Nanobody recognition of ribosomal silencing factor RsfS

The target is the bacterial ribosomal silencing factor RsfS.

Target sequence: MEKLKLIKELLENKKAEDIVILDVSKLTNLADYFVIATANSTTHARALADYLEEELEKRGIEIDHIEGKDYGHWILIDLIDTIVHIFTPETREYYGLEWIWADAKKMEV

Starting nanobody sequence: QLQLVESGGGLVQAGGSMRLSCAASRNIADAIVGWHRQAPGKQRELVAKIIGDSTSYADSVKGRFTISRDNTKNTVYLQMNSLKVEDTAVYYCAAFLGRVIAAYWGQGTQVTVSS

Predicted starting complex, target first:
């Protein structure tokens, strides 16, 4: 999907780390894909989220909602078929989202 | 907001059976619920997962473990049969709600399988 490729490129452009894309479409009807990435700080996480929001809106990609920017340790961006999760490192380990979804197919885009 | 409490662990002989329960403080019919385990010195691993009526299992437990849900009791179960010493671990349940910042883990229940 071209949207996944764009999201990955935008995250890479702003130095997000450990980007993982999970195909959950055969496992749940909540979404087709989860994109999980690490920011090195809450400031970096907010900057990533702001950048994604701006660039995706420029391209006419619908954003349903964004959650967690004030907190900054876990930011969720709901793109309807794709949900982007930006974590600081300790928070990524603590919530264990990848462990919950360990049976999902990891995507290369 | 969502609390998960595991129960049913304890000591069991190899070849035996045990059922774990994961009781939720509110309705989890729409949640993805998983059982995970962590043996001493090992990484946490997914054992079984249930989404609605759909289930999946780790290869190491297929045919021996069954995950099920009773939505009237807000409870998810893990039936463990033909237990092996290798199944010794702390077992955790986890729930994930999907479109909000909402992932929850229980505190864990110890399962010890003796030969």
């Amino acid at each position: 999907m071209e949207k996944l490729k764009l999201i990955k490129e935008l995250l890479e452009n702003k130095k997000a780390e450990d980007i993982v894309i999970l195909d959950v479409s055969k496992l749940t009807n909540l979404a087709d894909y989860f994109v999980i990435a690490t920011a090195n700080s809450t400031t970096h996480a907010r900057a990533l989220a702001d950048y994604l929001e701006e660039e995706l809106e420029k391209r006419g990609i619908e954003i349903d909602h964004i959650e967690g920017k004030d907190y900054g340790h876990w930011i969720l961006i709901d793109l309807i078929d794709t949900i982007v999760h930006i974590f600081t490192p300790e928070t990524r380990e603590y919530y264990g989202l990848e462990w919950i979804w360990a049976d999902a197919k990891k995507m290369e885009v | 907001q969502l609390q998960l409490v595991e129960s049913g662990g304890g000591l069991v002989q190899a070849g035996g059976s045990m059922r774990l329960s994961c009781a939720a403080s509110r309705n989890i019919a729409d949640a993805i619920v998983g059982w995970h385990r962590q043996a001493p010195g090992k990484q946490r691993e997914l054992v079984a997962k249930i989404i609605g009526d759909s289930t999946s299992y780790a290869d190491s437990v297929k045919g021996r473990f069954t995950i099920s849900r009773d939505n009237t009791k807000n409870t998810v179960y893990l039936q463990m049969n033909s237990l092996k010493v290798e199944d010794t671990a702390v077992y955790y349940c986890a729930a994930f709600l999907g479109r909000v910042i909402a992932a929850y883990w229980g505190q864990g229940t110890q399962v010890t399988v003796s030969s």

All structures and outcomes here are computed predictions, and none is confirmed by experiment.

1. The first mutation is Ala103Leu, in the binder's CDR3 loop, where the alanine rests against target Trp74. Carrying it, the binder is predicted to interact more strongly than the starting design, and the variant becomes the running best. Leucine keeps the contact with Trp74 and also reaches target Tyr95, Leu97 and Ile100. It probably fills a hydrophobic hollow that a methyl group leaves mostly empty.

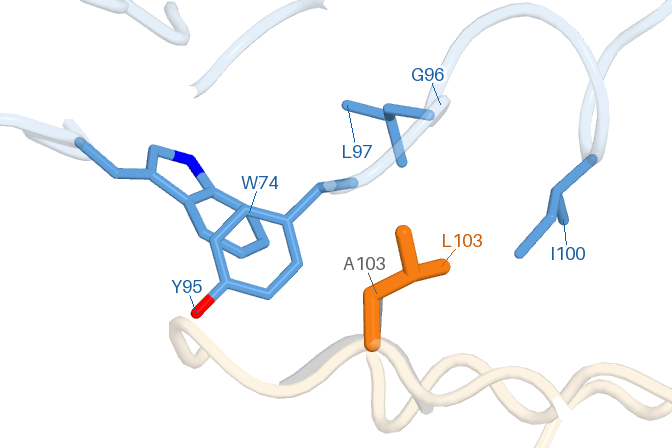
Ala103Leu beside target Trp74, Tyr95, Leu97 and Ile100, with the old side chain gray, the new one orange and target residues blue. Each close-up shows one of several predicted models, with close polar atoms joined by dashes; only those that persist from model to model count as bonds in the text.

2. Ile101Val shortens a CDR3 residue that lies against target Glu67, Trp74, Ile75 and Leu76 and hydrogen-bonds through its backbone to Glu67. The variant should bind far less tightly than the running best, and it is set aside. No reliable placement on the target emerges. The extra carbon of isoleucine may help seat the loop in this sequence, though the contacts do not explain so large an effect.

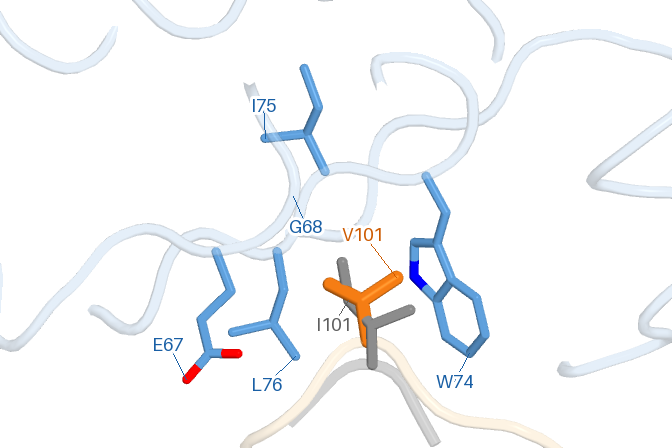
Ile101Val with target Glu67, Trp74, Ile75 and Leu76.

3. Arg99Phe replaces a CDR3 arginine that forms a salt bridge with target Asp78, hydrogen-bonds to the backbone of target Leu30 and Ile80, and touches Ile83. Its own backbone bonds to target His65. The variant shows greatly reduced predicted binding, so arginine stays. The complex has no well-defined arrangement, plausibly because a phenyl ring supplies neither the charge nor the hydrogen-bond donors that this polar site accepts.

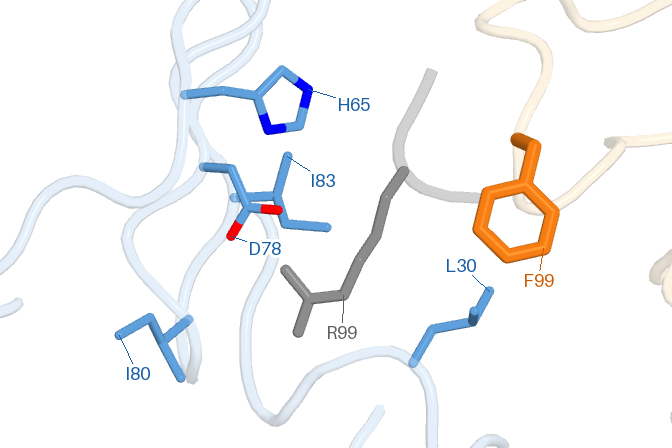
Arg99Phe overlaid on the earlier pose, with target Leu30, His65, Asp78, Ile80 and Ile83.

4. Leu103Met alters the binder leucine lodged among target Trp74, Tyr95, Leu97 and Ile100. The modeled complex suggests looser binding than for the running best, and leucine is retained. Methionine still meets target Tyr95 and Leu97 but trades Trp74 and Ile100 for Trp99. Elsewhere, binder Ile32, Leu46 and Lys49 pick up target Trp99, while binder Ile32 and Phe96 lose target Trp101. The flexible, unbranched chain seems to fit the hollow less closely.

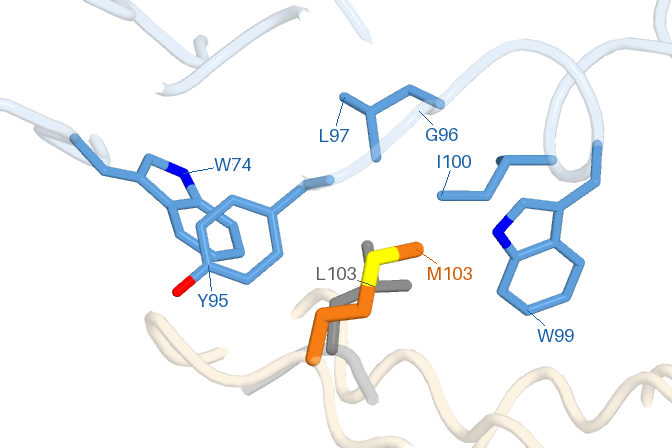
Leu103Met among target Trp74, Tyr95, Leu97, Trp99 and Ile100.

5. Leu103Trp puts an indole in place of the same leucine, which contacts target Trp74, Tyr95, Leu97 and Ile100. Relative to the running best, it is predicted to weaken the association, and it is dropped. The binder's position becomes uncertain. Tryptophan is probably too bulky, so the series at this position points to a hollow suited to a medium-sized, branched side chain.

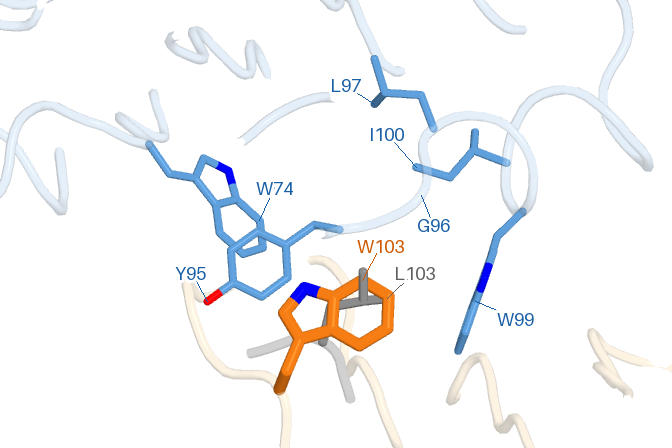
Leu103Trp among target Trp74, Tyr95, Leu97, Trp99 and Ile100.

6. Lys49Asn, in CDR2, removes the binder lysine that forms a salt bridge with target Asp103. The variant is expected to underperform the running best and is not kept. Asparagine hydrogen-bonds to the backbone of target Gly96 and touches target Ile100. The binder shifts, gaining contacts with target Leu27, Thr28 and Trp99, but its Phe96 leaves target Trp101 and its Leu103 leaves target Trp74. The charge pair may hold an orientation that favors this hydrophobic packing.

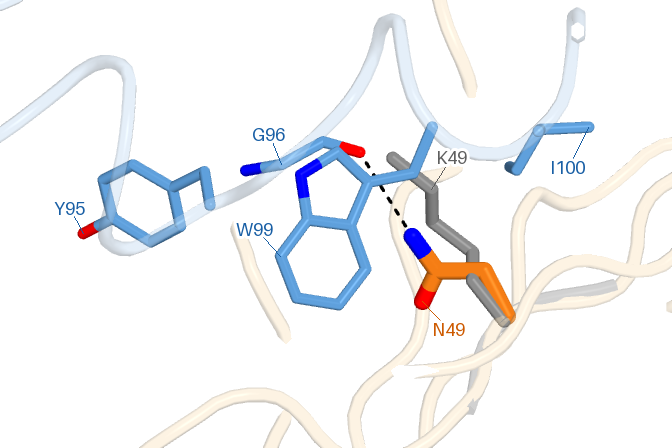
Lys49Asn with target Tyr95, Gly96, Trp99 and Ile100, the old binder overlaid on the new pose.

7. Phe96Leu removes a CDR3 ring that sits against target Phe34, Leu97 and Trp101. With this mutation, the predicted interaction is much weaker than that of the running best, and phenylalanine stays. No dependable binding geometry is found. Although leucine is also hydrophobic, it likely lacks the reach and flat face needed among the target's aromatic rings.

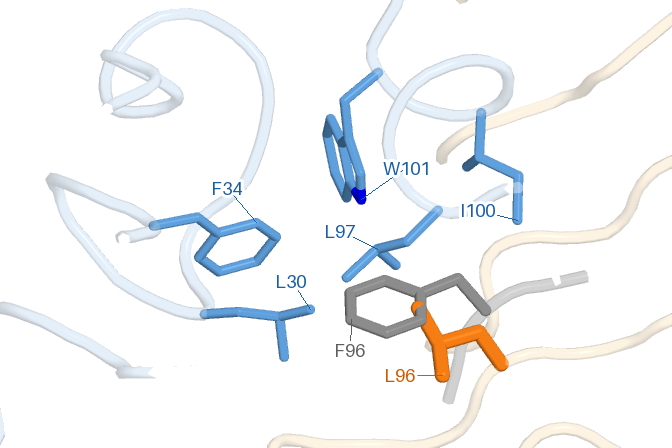
Phe96Leu with target Leu30, Phe34, Leu97, Ile100 and Trp101.

8. Ile32Tyr enlarges a CDR1 side chain that touches target Leu30 and Trp101. The variant should bind less tightly than the running best, so isoleucine remains. Tyrosine keeps target Trp101 but contacts Ile100 instead of Leu30. A long ring with a polar tip may suit this nonpolar patch less well than a compact aliphatic group.

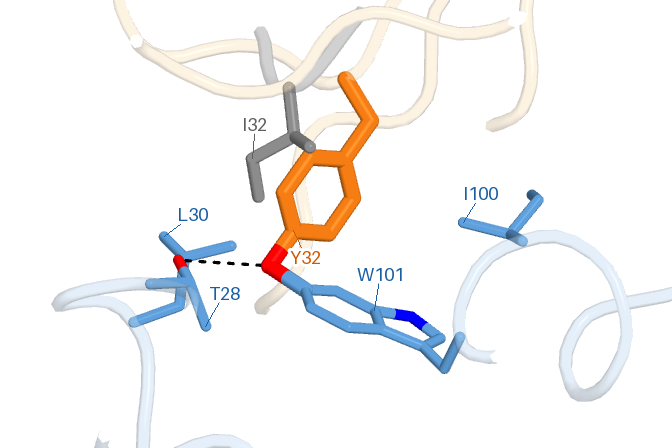
Ile32Tyr near target Thr28, Leu30, Ile100 and Trp101.

9. Ile51Leu moves the branch point of a CDR2 side chain that rests on target Thr28. The variant shows reduced computed binding and is discarded. Leucine still touches Thr28, but binder Leu103 loses contact with target Leu97. Since the two side chains are isomers, shape is the likely cause, perhaps through a small change in how the binder sits.

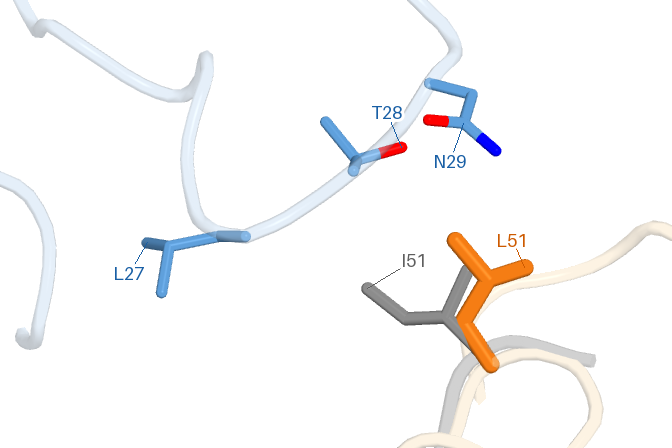
Ile51Leu beside target Leu27, Thr28 and Asn29.

10. This step combines Gly98Ile, Val100Arg and Ile101Val in CDR3. Binder Gly98 only grazes target Leu30 and Leu76, Val100 brushes target Glu67 and Leu76, and Ile101 lies against target Glu67, Trp74, Ile75 and Leu76. The modeled complex suggests that the set tightens binding, and all three mutations enter the running best. Ile98 now presses against target Leu30 and Phe34, and Arg100 lies along target Glu67. Val101 keeps its predecessor's contacts except Ile75, including the backbone bond to Glu67. Peripheral contacts also rearrange, with binder Trp105 losing its bond to target Tyr95. Added nonpolar burial and a positive charge near the glutamate may offset the valine that is so costly alone in step 2, but no single mutation can be credited.

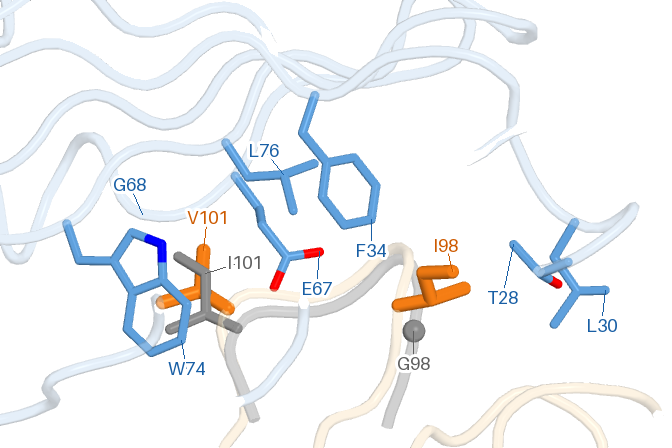
Ile101Val and Gly98Ile with target Leu30, Phe34, Glu67, Trp74 and Leu76.

11. Arg100Asp reverses the charge of the binder residue lying along target Glu67. Relative to the running best, it greatly weakens the predicted association, and arginine is kept. The variant cannot be placed with confidence. Repulsion between neighboring carboxylates is a reasonable explanation, and losing the long arginine side chain may add to it.

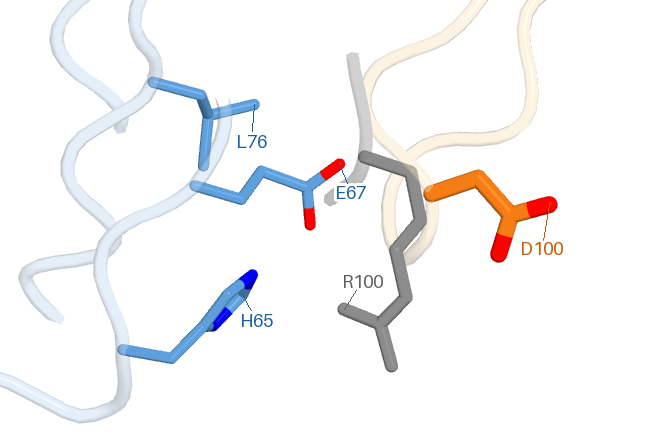
Arg100Asp overlaid on the earlier pose, with target His65, Glu67 and Leu76.

12. Arg100Thr, Val101Ile and Ala102Asn change consecutive CDR3 residues. The arginine contacts target Glu67, the valine meets target Glu67, Trp74 and Leu76, and the alanine just reaches target Trp74. The set is predicted to fall far short of the running best and is not adopted. No trustworthy pose is available to separate the effects. Because isoleucine serves at position 101 in earlier designs, suspicion leans toward the other two mutations.

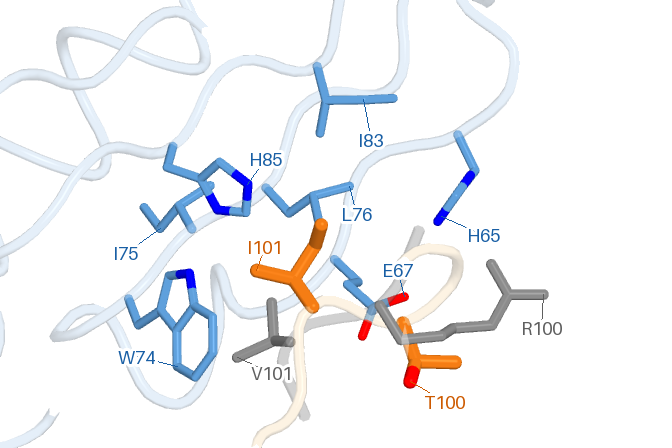
Val101Ile and Arg100Thr overlaid on the earlier pose, with target His65, Glu67, Trp74 and Leu76.

13. Ala102Ile adds bulk to the binder alanine that skims target Trp74. The binder is expected to form a far weaker interaction than the running best, so alanine stays. No clear binding mode appears. A lightly contacting residue need not have room to grow: a beta-branched side chain here may crowd the tryptophan or distort CDR3.

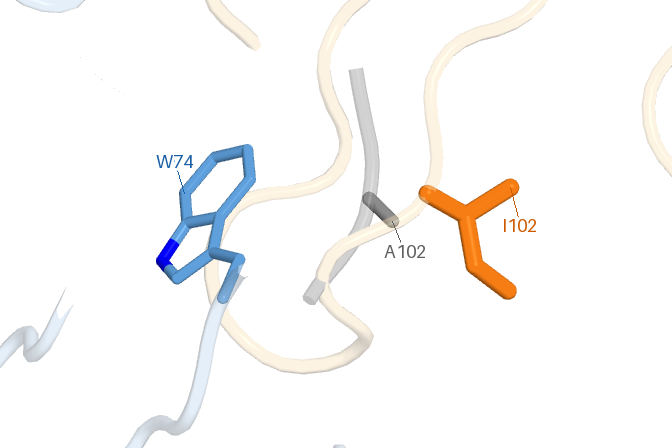
Ala102Ile beside target Trp74.

14. Ile51Met and Gly52Gln in CDR2 accompany Arg100Asn in CDR3. The isoleucine touches target Leu27 and Thr28, the glycine has no lasting target contact, and the arginine meets target Glu67. The variant should bind much less tightly, and the running best stands. Its placement is unresolved. Altered CDR2 shape and the lost positive charge could each contribute, but this step cannot distinguish them.

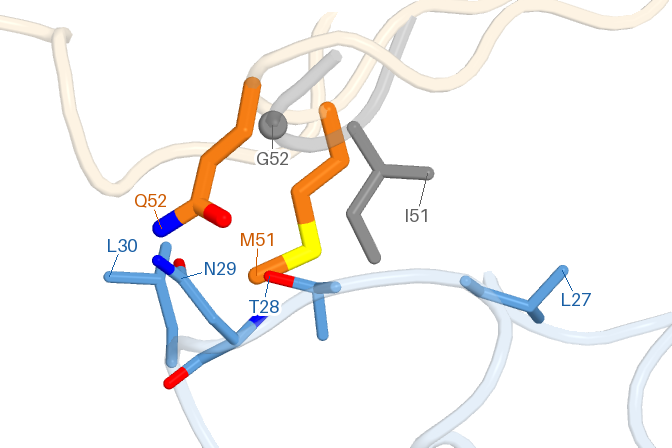
Ile51Met and Gly52Gln overlaid on the earlier pose, with target Leu27, Thr28, Asn29 and Leu30.

15. Arg100Val returns the binder residue beside target Glu67 to its starting identity. The variant shows sharply reduced predicted binding and is left behind. It yields no credible pose. This reversal isolates one mutation from step 10 and indicates that arginine matters in the loop containing Ile98 and Val101, probably through its reach and its attraction to the glutamate.

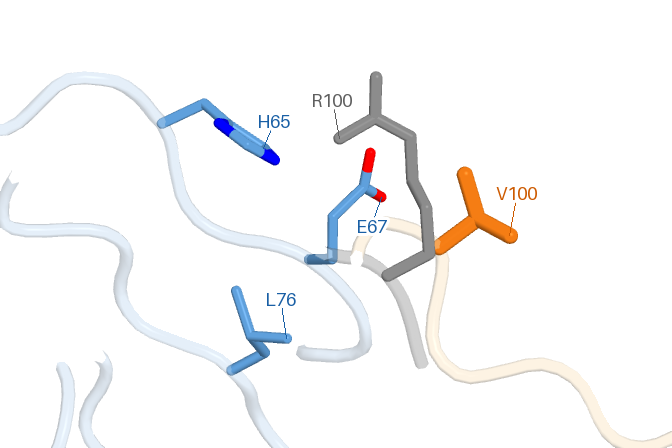
Arg100Val with target His65, Glu67 and Leu76.

16. Gly52Leu, Ile98Trp and Val101Met each enlarge a binder residue. The glycine makes no persistent contact, the isoleucine rests on target Leu30 and Phe34, and the valine meets target Glu67, Trp74 and Leu76. Modeling suggests far looser binding than for the running best, and none of the mutations is kept. The complex has no settled geometry. Overcrowding is plausible, although it cannot be assigned to any one position.

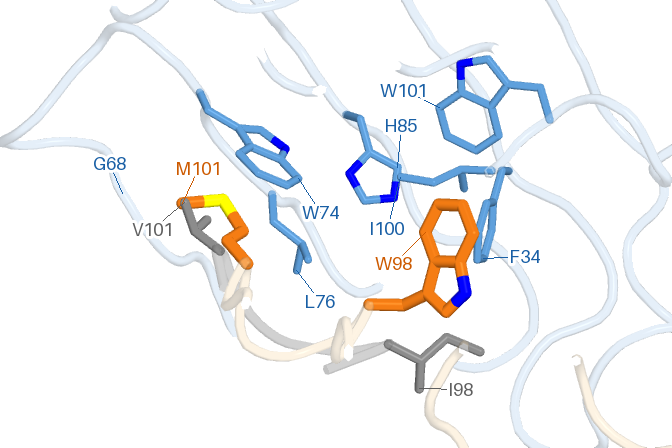
Ile98Trp and Val101Met with target Phe34, Trp74, Leu76, Ile100 and Trp101.

17. Gly52Tyr changes only the CDR2 glycine, which has no consistent partner on the target. Relative to the running best, the computed association weakens greatly, so glycine remains. With no reliable pose, contacts offer no explanation. The loop may need a backbone conformation that glycine adopts easily, or lack space for a side chain. Either would fit the glutamine and leucine variants as well.

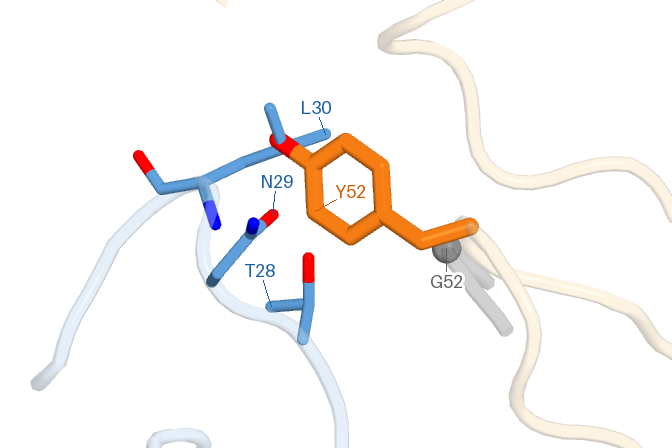
Gly52Tyr overlaid on the earlier pose, with target Thr28, Asn29 and Leu30.

18. Gly34Asp adds a carboxylate in CDR1, where the glycine scarcely reaches target Trp99. The variant is predicted to underperform the running best and is not carried forward. Aspartate contacts target Ile100, while binder Ala94 loses target Trp99 and binder Phe96 loses target His85. Drawing a charged group out of water and against a nonpolar surface probably costs more than the contact returns.

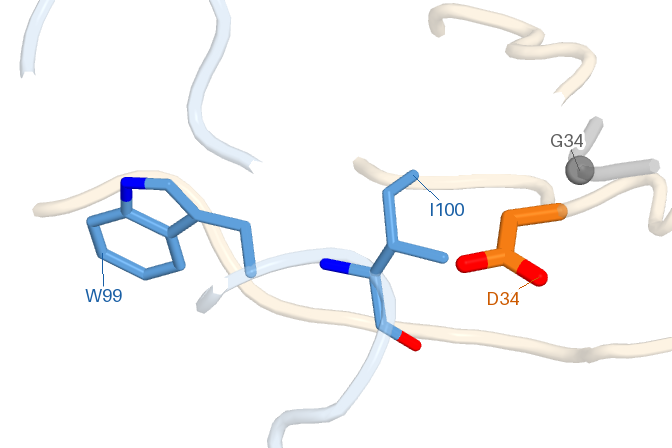
Gly34Asp beside target Trp99 and Ile100.

19. Leu97Tyr changes the binder's own Leu97, a CDR3 residue without a stable target contact. Carrying it, the binder is predicted to interact more strongly than the running best, and the mutation is kept. Tyrosine makes no stable contact either. Binder Ile32, His36 and Leu46 gain target Trp101, Ile100 and Asp103, respectively, while some contacts with target Trp99 and Leu27 lapse. An indirect effect on loop shape is possible, but the contacts do not establish a cause.

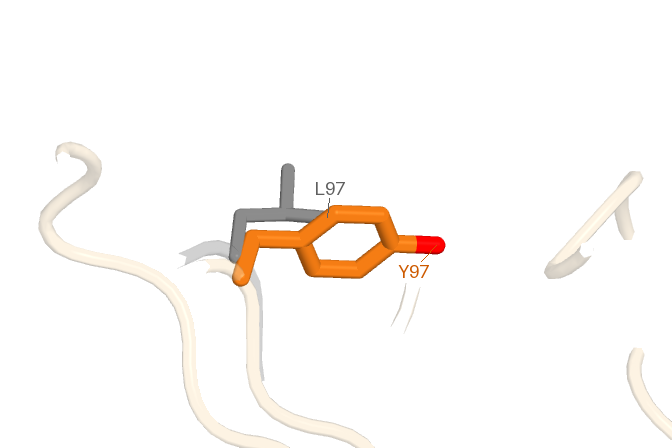
Leu97Tyr in the binder, with no target residue close enough to be drawn.

The best design overall carries Leu97Tyr, Gly98Ile, Val100Arg, Ile101Val and Ala103Leu. Its predicted binding is far better than that of the starting nanobody, and its interface is modeled with moderate confidence.

Final sequence: QLQLVESGGGLVQAGGSMRLSCAASRNIADAIVGWHRQAPGKQRELVAKIIGDSTSYADSVKGRFTISRDNTKNTVYLQMNSLKVEDTAVYYCAAFYIRRVALYWGQGTQVTVSS

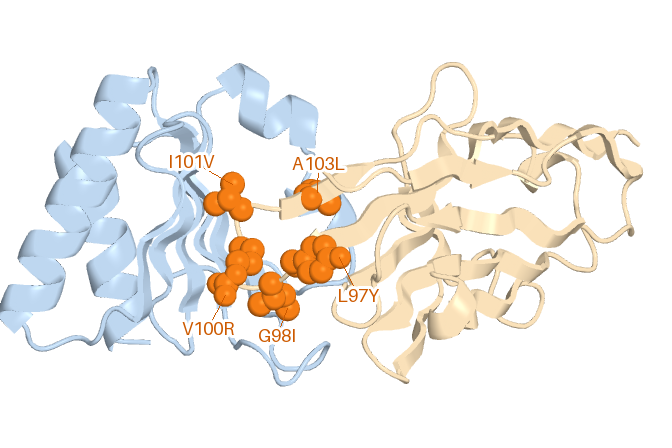
The whole final complex, with the target pale blue, the binder pale orange and side chains that differ from the start as orange spheres.

The predictions favor a binder whose CDR3 covers the hydrophobic surface of RsfS with closely sized side chains. Binder position 96 calls for an aromatic ring against target Phe34, Trp74, Leu97 and Trp101. Position 103 favors leucine among target Trp74, Tyr95, Leu97 and Ile100, ahead of alanine, methionine or tryptophan. Binder Ile98 and Val101 extend this packing, although they are favored only as a set with Arg100.

The predictions also favor positive charges facing the target's acidic residues. Binder Arg99 pairs with target Asp78 and bonds to the target backbone, and binder Lys49 pairs with target Asp103. Binder Arg100, first modeled against target Glu67, hydrogen-bonds to target His65 in the final complex. Around these, the preferred binder keeps isoleucine at 32 and 51 and has tyrosine at 97, while its framework His36 and Trp105 cover target Ile100.

The changes to avoid, as far as these predictions go, are removing those positive charges, placing an acid at binder position 34 or 100, and adding bulk at binder Gly52 or Ala102, which appear to need small residues despite making little or no contact.